A nanobody series against a bacterial DUF5348 domain-containing protein

The starting design was a 124-residue nanobody, modelled with its three CDRs and part of its framework against the strands and adjoining loops of a bacterial DUF5348 domain-containing protein.

Target sequence: MKRQGTMVTDEDSGRMDIRFGLLDYYGGLHCGECLDVLIDGEWVPTRIEMRDGWFLVGIQTDQLAGLIVRI

Starting nanobody: QWQLVESGGGLVQAGGSLRLSCTASGRSFSTYDLGWYRQTAGNEREWVAYIDRLGNTGYADSVKGRFTISRDNAKNTVYLQMNSLKPEDTAVYYCAAVDERTPYRDSLESSLSWGQGTPVTVSS

Co-folded model of the target and the binder:
């Protein structure tokens, strides 16, 4: 079962992460990890990568933090 | 030293609504991530919802779509709007706060600030 959470920034590691609860985190996303992102009420499959910043393949957004995702 | 005080609990019929509040004294909520937990007798506290400093929220599956968390930093208050209540929602509800400077990798239940709790009973 996929877990839904909110994408957040981990400033200590420089990675994106997913928050599932007040004390509950995925533990840091790595390049090539697949996830779904919620866009306009629809779950869109994507993959996280790092070039000149973290991004989701095929998703245009001005920032990743705050996106609803599931993994 | 600061205190969190929950209010708004009570007895309500199934299908009804309640709005819980948690107000802090002594410190500003603005730098804290906030949440609600609930507990039934003989069980561990169950996470219900969170709201971070930026307004991002998350919910336990059991309450998603029925409960809404919000915050008003000017009033130093966090709210839990509970709709479509079920008997299974019967519990003591606690608000909780974690300082933004406590890294999530070091976060333990013992590092949370807790209120005293407000009981909610949902009758069938």
């Amino acid at each position: 079962m996929k877990r839904q959470g909110t994408m957040v920034t981990d400033e200590d590691s420089g990675r994106m992460d997913i928050r599932f609860g007040l004390l509950d985190y995925y533990g840091g996303l790595h390049c090539g990890e697949c996830l779904d992102v919620l866009i306009d009420g629809e779950w869109v499959p994507t993959r996280i990568e790092m070039r000149d910043g973290w991004f989701l393949v095929g998703i245009q957004t001005d920032q990743l933090a705050g996106l609803i995702v599931r993994i | 030293q600061w205190q969190l005080v929950e209010s708004g609990g009570g007895l309500v019929q199934a299908g009804g609504s309640l709005r819980l509040s948690c107000t802090a004294s002594g410190r500003s909520f603005s730098t804290y991530d906030l949440g609600w937990y609930r507990q039934t007798a003989g069980n561990e506290r169950e996470w219900v919802a969170y709201i971070d400093r930026l307004g991002n929220t998350g919910y336990a599956d059991s309450v998603k779509g029925r409960f809404t968390i919000s915050r008003d930093n000017a009033k130093n208050t966090v709210y839990l709007q509970m709709n479509s209540l079920k008997p299974e929602d019967t519990a003591v509800y606690y608000c909780a706060a974690v300082d933004e400077r406590t890294p999530y990798r070091d976060s333990l239940e013992s590092s949370l600030s807790w209120g005293q709790g407000t009981p909610v009973t949902v009758s069938s």

All structures were computed, and each verdict reflects a prediction about the interface, not a measured affinity. Residues are numbered sequentially along each chain, without an antibody numbering scheme.

The nanobody's Tyr50 lay against target Arg19, Gly21 and Leu22 and hydrogen-bonded to target Thr6, which its Asn56 also touched. Binder Tyr37 and Val98 met target Leu22, binder Trp47 covered target Phe20 and Gly21, and binder Leu112 rested on target Leu23. Salt bridges joined binder Asp33 to target Arg19 and binder Arg105 to target Asp10. Binder Tyr104 lay against target Asp10 and Tyr25, with hydrogen bonds to target Asp10 and Asp17. Each mutant was made from, and compared with, the parent sequence, meaning the best nanobody up to that point.

1. The CDR2 mutation p.Tyr50Asp lowered predicted affinity. The tyrosine had spanned target Thr6, Arg19, Gly21 and Leu22, whereas the mutant could not be placed reliably on the target. A short carboxylate was probably a poor substitute for a ring on this partly nonpolar surface, even with an arginine nearby.

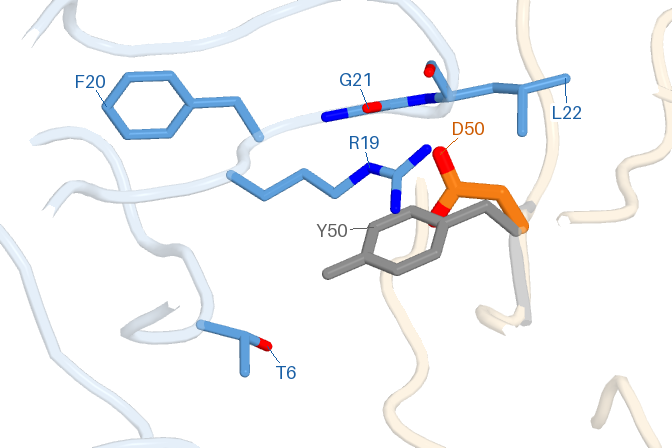
p.Tyr50Asp laid onto the parent's pose by target Thr6 and Arg19 to Leu22, with the old side chain gray, the new one orange and target residues blue. Here and below, any dashes link polar atoms that lie close in one sampled model; the discussion ignores those that don't recur across predictions.

2. In CDR3, p.Val98Ile left predicted affinity about the same. Isoleucine leaned on target Leu22 as valine had, and binder Tyr104 picked up packing against target Asp17. The site seemed to accept an extra carbon without rewarding it, and the parent sequence kept valine.

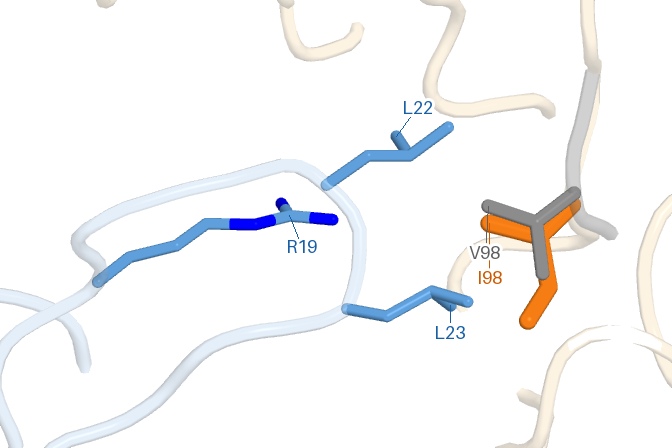
p.Val98Ile beside target Arg19, Leu22 and Leu23.

3. The calculation was indifferent to p.Tyr104Ser in CDR3, which was not retained. Serine made no lasting contact, giving up the hydrogen bonds to target Asp10 and Asp17 and the packing against Asp10 and Tyr25. Convincing as those interactions looked, they apparently contributed little.

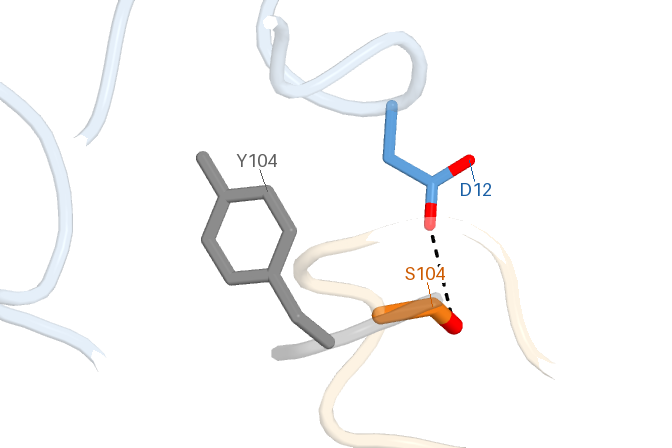
p.Tyr104Ser near target Asp12, with the parent laid onto the mutant's pose.

4. Together, p.Tyr50Gln and p.Tyr104Glu were predicted to impair binding. Both rings left the interface, and no dependable model of the complex emerged. The earlier single mutants pointed toward position 50 as the cause, although a glutamate near target Asp10 and Asp17 might also have been repelled.

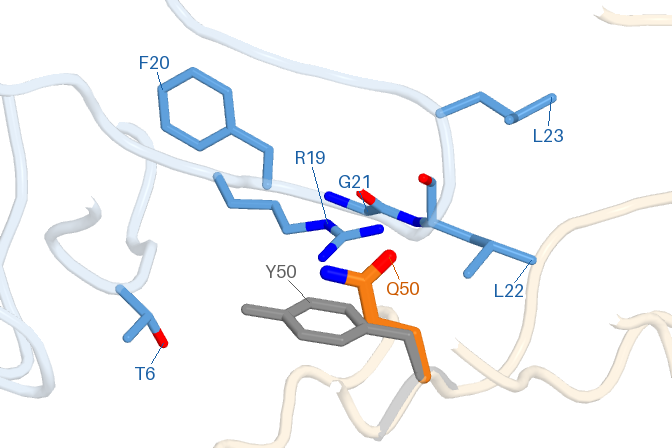
The p.Tyr50Gln site on the parent's pose, with target Thr6 and Arg19 to Leu23.

5. With p.Tyr50Ile, the nanobody was a poorer predicted binder, and its placement became uncertain. Isoleucine is hydrophobic, but it lacks the flat face that tyrosine had laid over target Arg19, Gly21 and Leu22, and its side chain cannot hydrogen-bond to target Thr6. Hydrophobicity alone seemed insufficient.

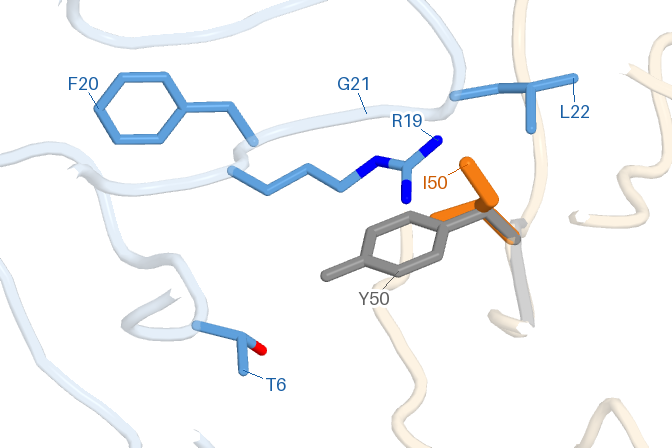
p.Tyr50Ile on the parent's pose, facing target Thr6 and Arg19 to Leu22.

6. Combining p.Tyr50Asp with the CDR3 mutation p.Leu112Asp was disfavored by the calculation. Carboxylates replaced both the ring over target Gly21 and the leucine against target Leu23, and no convincing binding mode remained. Because Asp50 had already been disfavored alone, the cost of Asp112 was unresolved.

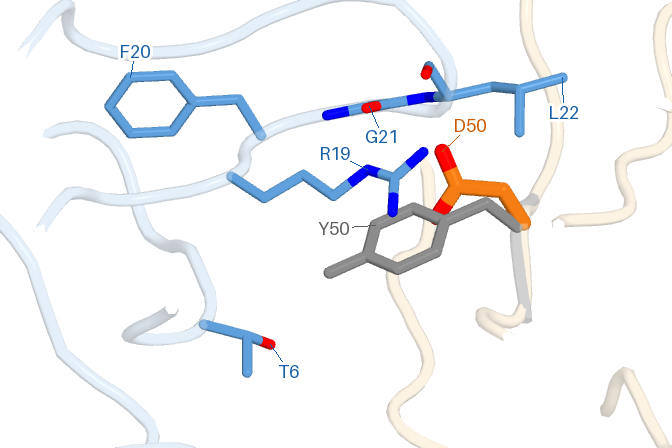
The p.Tyr50Asp site of the double mutant on the parent's pose, with target Thr6 and Arg19 to Leu22.

7. Predicted affinity was lower for p.Asp33Gln, in CDR1, paired with p.Leu112Asp. The mutant's orientation could not be established. Neutral glutamine cannot preserve the salt bridge to target Arg19, and aspartate is an unlikely partner for target Leu23, so either mutation, or both, could have been responsible.

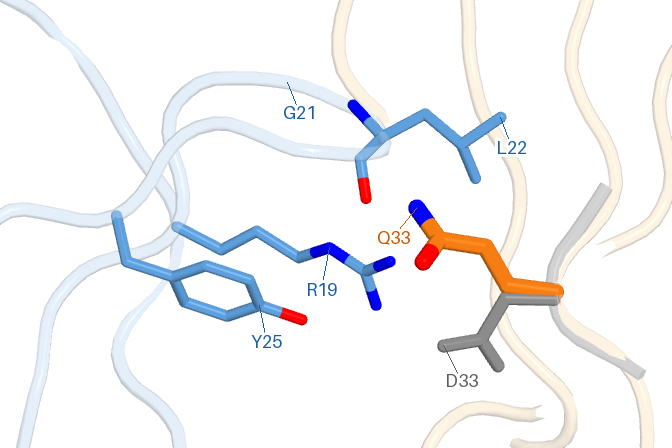
The p.Asp33Gln site on the parent's pose, near target Arg19, Gly21, Leu22 and Tyr25.

8. The CDR3 pair p.Tyr104Asn and p.Leu108Trp made no appreciable difference to predicted binding and was not carried forward. Tyr104's contacts with target Asp10, Asp17 and Tyr25 disappeared, as did Leu108's glancing contact with target Leu23. Neither replacement engaged the target consistently, suggesting that both positions were peripheral.

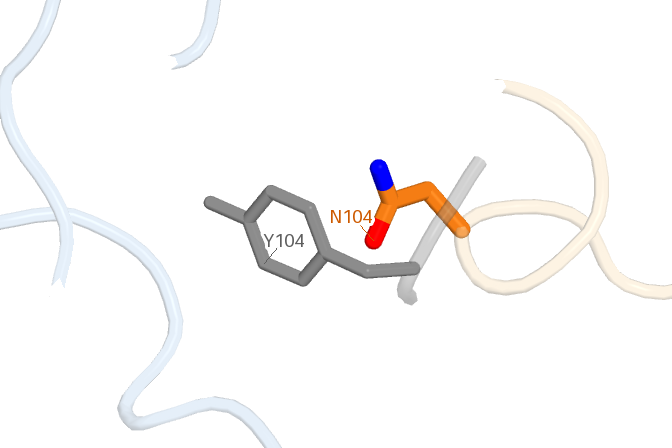
The p.Tyr104Asn site, with the parent laid onto the mutant's pose and no target residue near enough to draw.

9. Also in CDR3, p.Arg105Lys with p.Glu109Val was predicted to bind about as well as the parent sequence, which stayed in place. Lysine kept the positive charge but lost the salt bridge to target Asp10, while valine, like the glutamate before it, only grazed target Leu23. That bridge appeared dispensable, at least in this pairing.

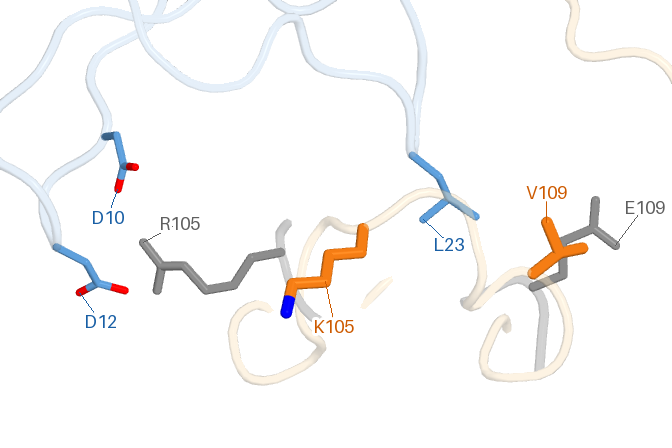
p.Arg105Lys and p.Glu109Val with target Asp10, Asp12 and Leu23.

10. The calculation disfavored p.Leu34Ile, in CDR1, together with p.Tyr50Gly. Leu34 had only brushed target Leu22, whereas glycine removed the whole side chain that had covered target Arg19, Gly21 and Leu22. No reliable complex was obtained. The missing ring was the likelier cause, though the mutations were not tested separately.

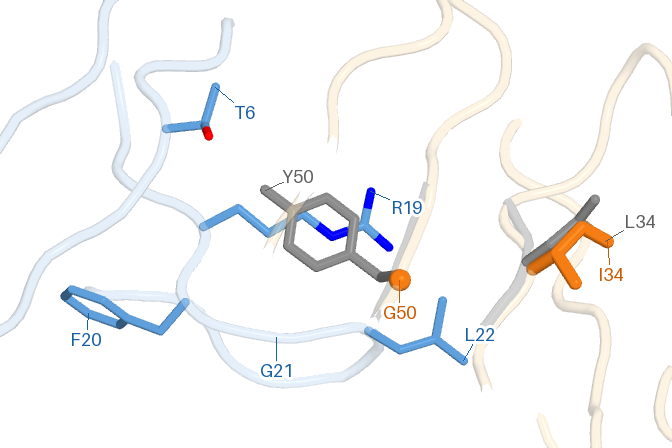
p.Tyr50Gly and p.Leu34Ile on the parent's pose, with target Thr6 and Arg19 to Leu22.

11. The CDR2 mutation p.Asn56Leu raised predicted affinity. Asparagine had rested against target Thr6, and leucine settled on target Gly66 instead. A glycine leaves its backbone accessible, and a nonpolar side chain may have covered that spot more readily than an amide that prefers water. This mutant became the parent sequence.

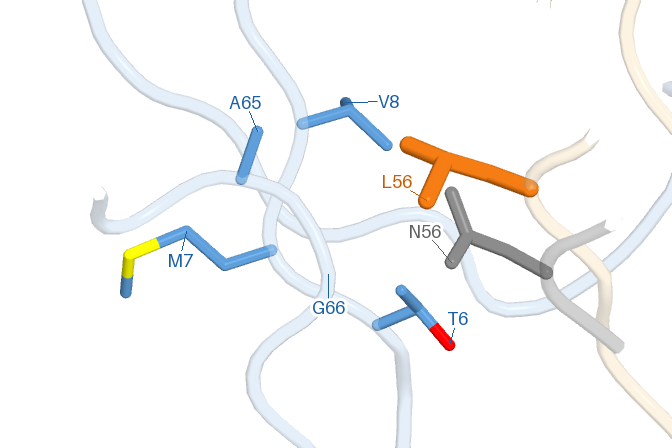
p.Asn56Leu among target Thr6, Met7, Val8, Ala65 and Gly66.

12. On that background, p.Tyr50Trp was predicted to improve binding greatly. In the Leu56 parent, Tyr50 still lay against target Arg19, Gly21 and Leu22 but no longer hydrogen-bonded to target Thr6. Tryptophan kept that packing and extended it to Thr6, so the broader indole probably covered the strands more completely. Trp50 joined Leu56 in the parent sequence.

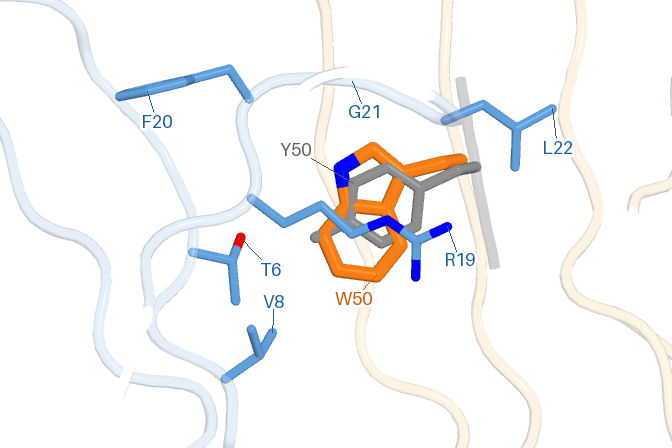
p.Tyr50Trp facing target Thr6, Val8 and Arg19 to Leu22.

13. With p.Gly35Tyr in CDR1, predicted affinity was far lower. The glycine had sat just within reach of target Leu22, and the mutant had no well-defined position on the target. There was probably no room for a ring here, since binder Tyr37, Trp50 and Val98 already gathered around that leucine.

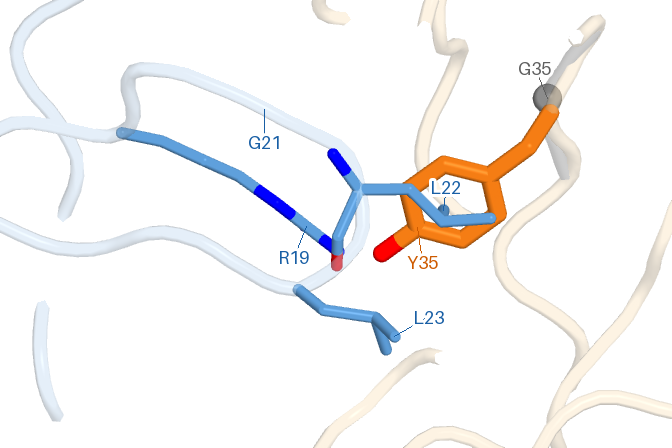
p.Gly35Tyr on the parent's pose, beside target Arg19, Gly21, Leu22 and Leu23.

14. The CDR1 double mutant p.Asp33Trp and p.Leu34Trp was a much poorer predicted binder. It gave up the aspartate that had paired with target Arg19 and added bulk where Leu34 had skimmed target Leu22. Without a trustworthy model of the complex or either single mutant, lost charge pairing could not be distinguished from crowding.

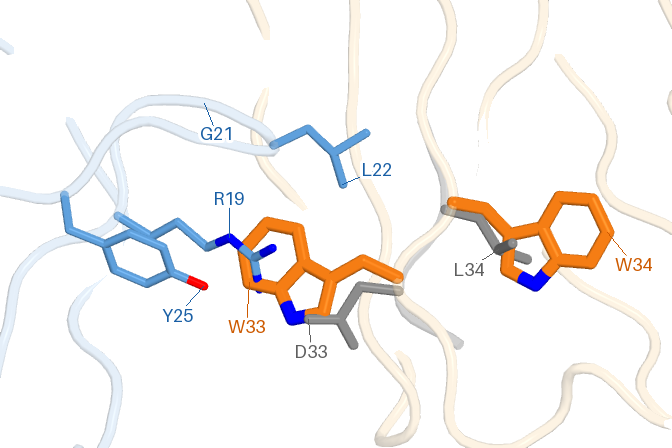
p.Asp33Trp and p.Leu34Trp on the parent's pose, with target Arg19, Gly21, Leu22 and Tyr25.

15. The mutation p.Trp50Asn was strongly disfavored by the calculation. A small amide replaced the indole that had stretched across target Thr6, Arg19, Gly21 and Leu22, and the nanobody could no longer be positioned with confidence. As with the other nonaromatic replacements, the simplest reading was that this patch needed a broad ring.

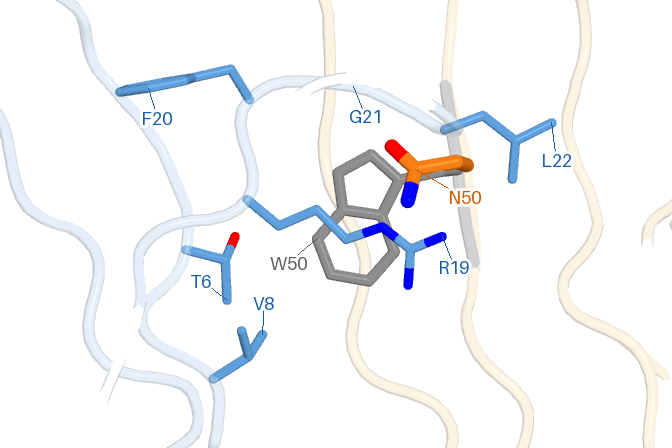
p.Trp50Asn on the parent's pose, facing target Thr6, Val8 and Arg19 to Leu22.

16. Predicted affinity was higher with p.Leu34Phe in CDR1 and p.Leu108Ser in CDR3, and both entered the parent sequence. Before and after, these positions made only marginal contact with target Leu22 and Leu23, respectively. Binder Asp33 lost its packing against target Arg19 while keeping the salt bridge, and binder Tyr104 lost its hydrogen bond to target Asp10. The contacts did not explain the gain, and neither mutation could be credited alone.

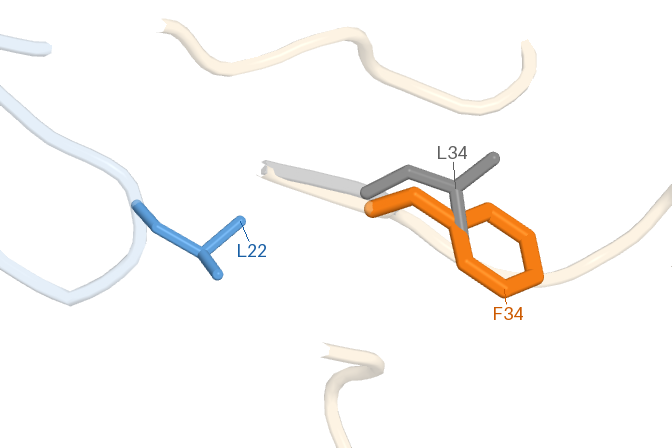
The p.Leu34Phe site near target Leu22.

17. The reversion p.Trp50Tyr was predicted to impair binding severely. Tyrosine still met target Arg19, Gly21 and Leu22, but not Thr6. Binder Leu56 also lost contact with target Ala65, and framework Lys64 lost a hydrogen bond to target Gln4. The indole may therefore have helped seat the neighboring part of the nanobody, and it stayed.

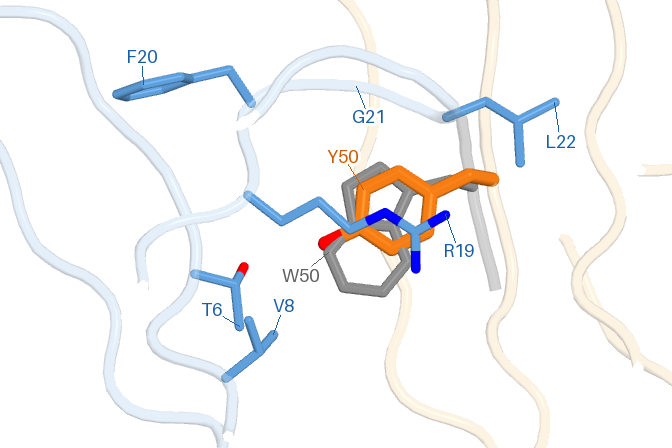
p.Trp50Tyr with target Thr6, Val8 and Arg19 to Leu22.

18. In CDR3, p.Arg101Thr left predicted affinity essentially unchanged and was not adopted. Arginine had formed a salt bridge with target Asp12, whereas threonine found no stable partner. Meanwhile binder Tyr104 gained a hydrogen bond to target Asp17, and binder Arg105 came against target Gly27. Either the bridge mattered little or these contacts compensated.

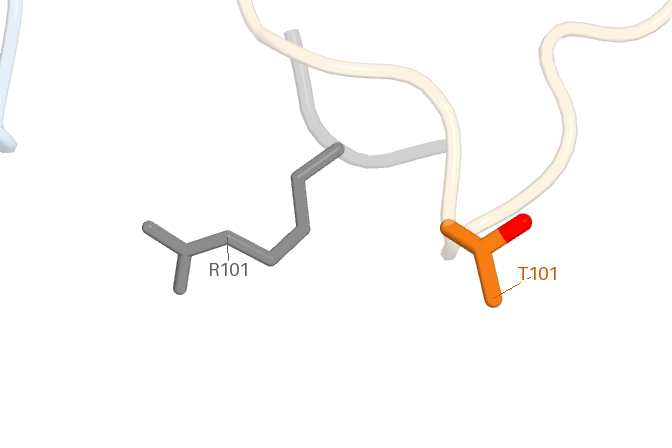
p.Arg101Thr, with the parent laid onto the mutant's pose and no target residue near enough to draw.

The best design overall was mutant 16, carrying p.Leu34Phe, p.Tyr50Trp, p.Asn56Leu and p.Leu108Ser. It was a far better predicted binder than the starting design, and its interface was modelled with confidence.

Final nanobody: QWQLVESGGGLVQAGGSLRLSCTASGRSFSTYDFGWYRQTAGNEREWVAWIDRLGLTGYADSVKGRFTISRDNAKNTVYLQMNSLKPEDTAVYYCAAVDERTPYRDSSESSLSWGQGTPVTVSS

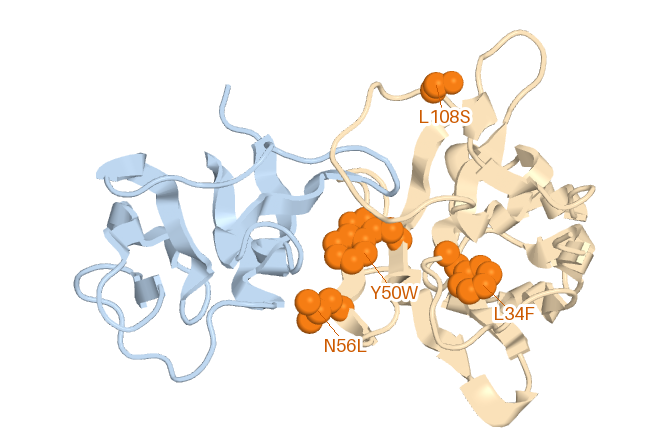
The whole final complex, with the target pale blue, the nanobody pale orange and side chains that differ from the start as orange spheres.

Above all, the predictions favored a broad aromatic side chain at binder position 50, lying across target Thr6, Arg19, Gly21 and Leu22, with tryptophan well ahead of tyrosine. They also favored leucine at position 56, against target Ala65 and Gly66, and Phe34 with Ser108 as a pair. Binder Tyr37, Trp47, Val98 and Leu112 supplied aromatic and aliphatic packing along target Phe20 to Leu23, and binder Asp33 supplied a negative charge for target Arg19, although the need for each was not isolated. Polar links completed the final model, from binder Arg53 to target Glu11, binder Lys64 to target Gln4, and binder Thr57 to target Thr6 through a backbone hydrogen bond. By contrast, the contacts from binder positions 101, 104 and 105 to the target's aspartates could be lost with little predicted effect.

The predictions argued against a nonaromatic residue at position 50 and against a bulky ring in place of Gly35. Replacing Asp33 or putting a negative charge at position 112 also looked risky, though that evidence came only from double mutants.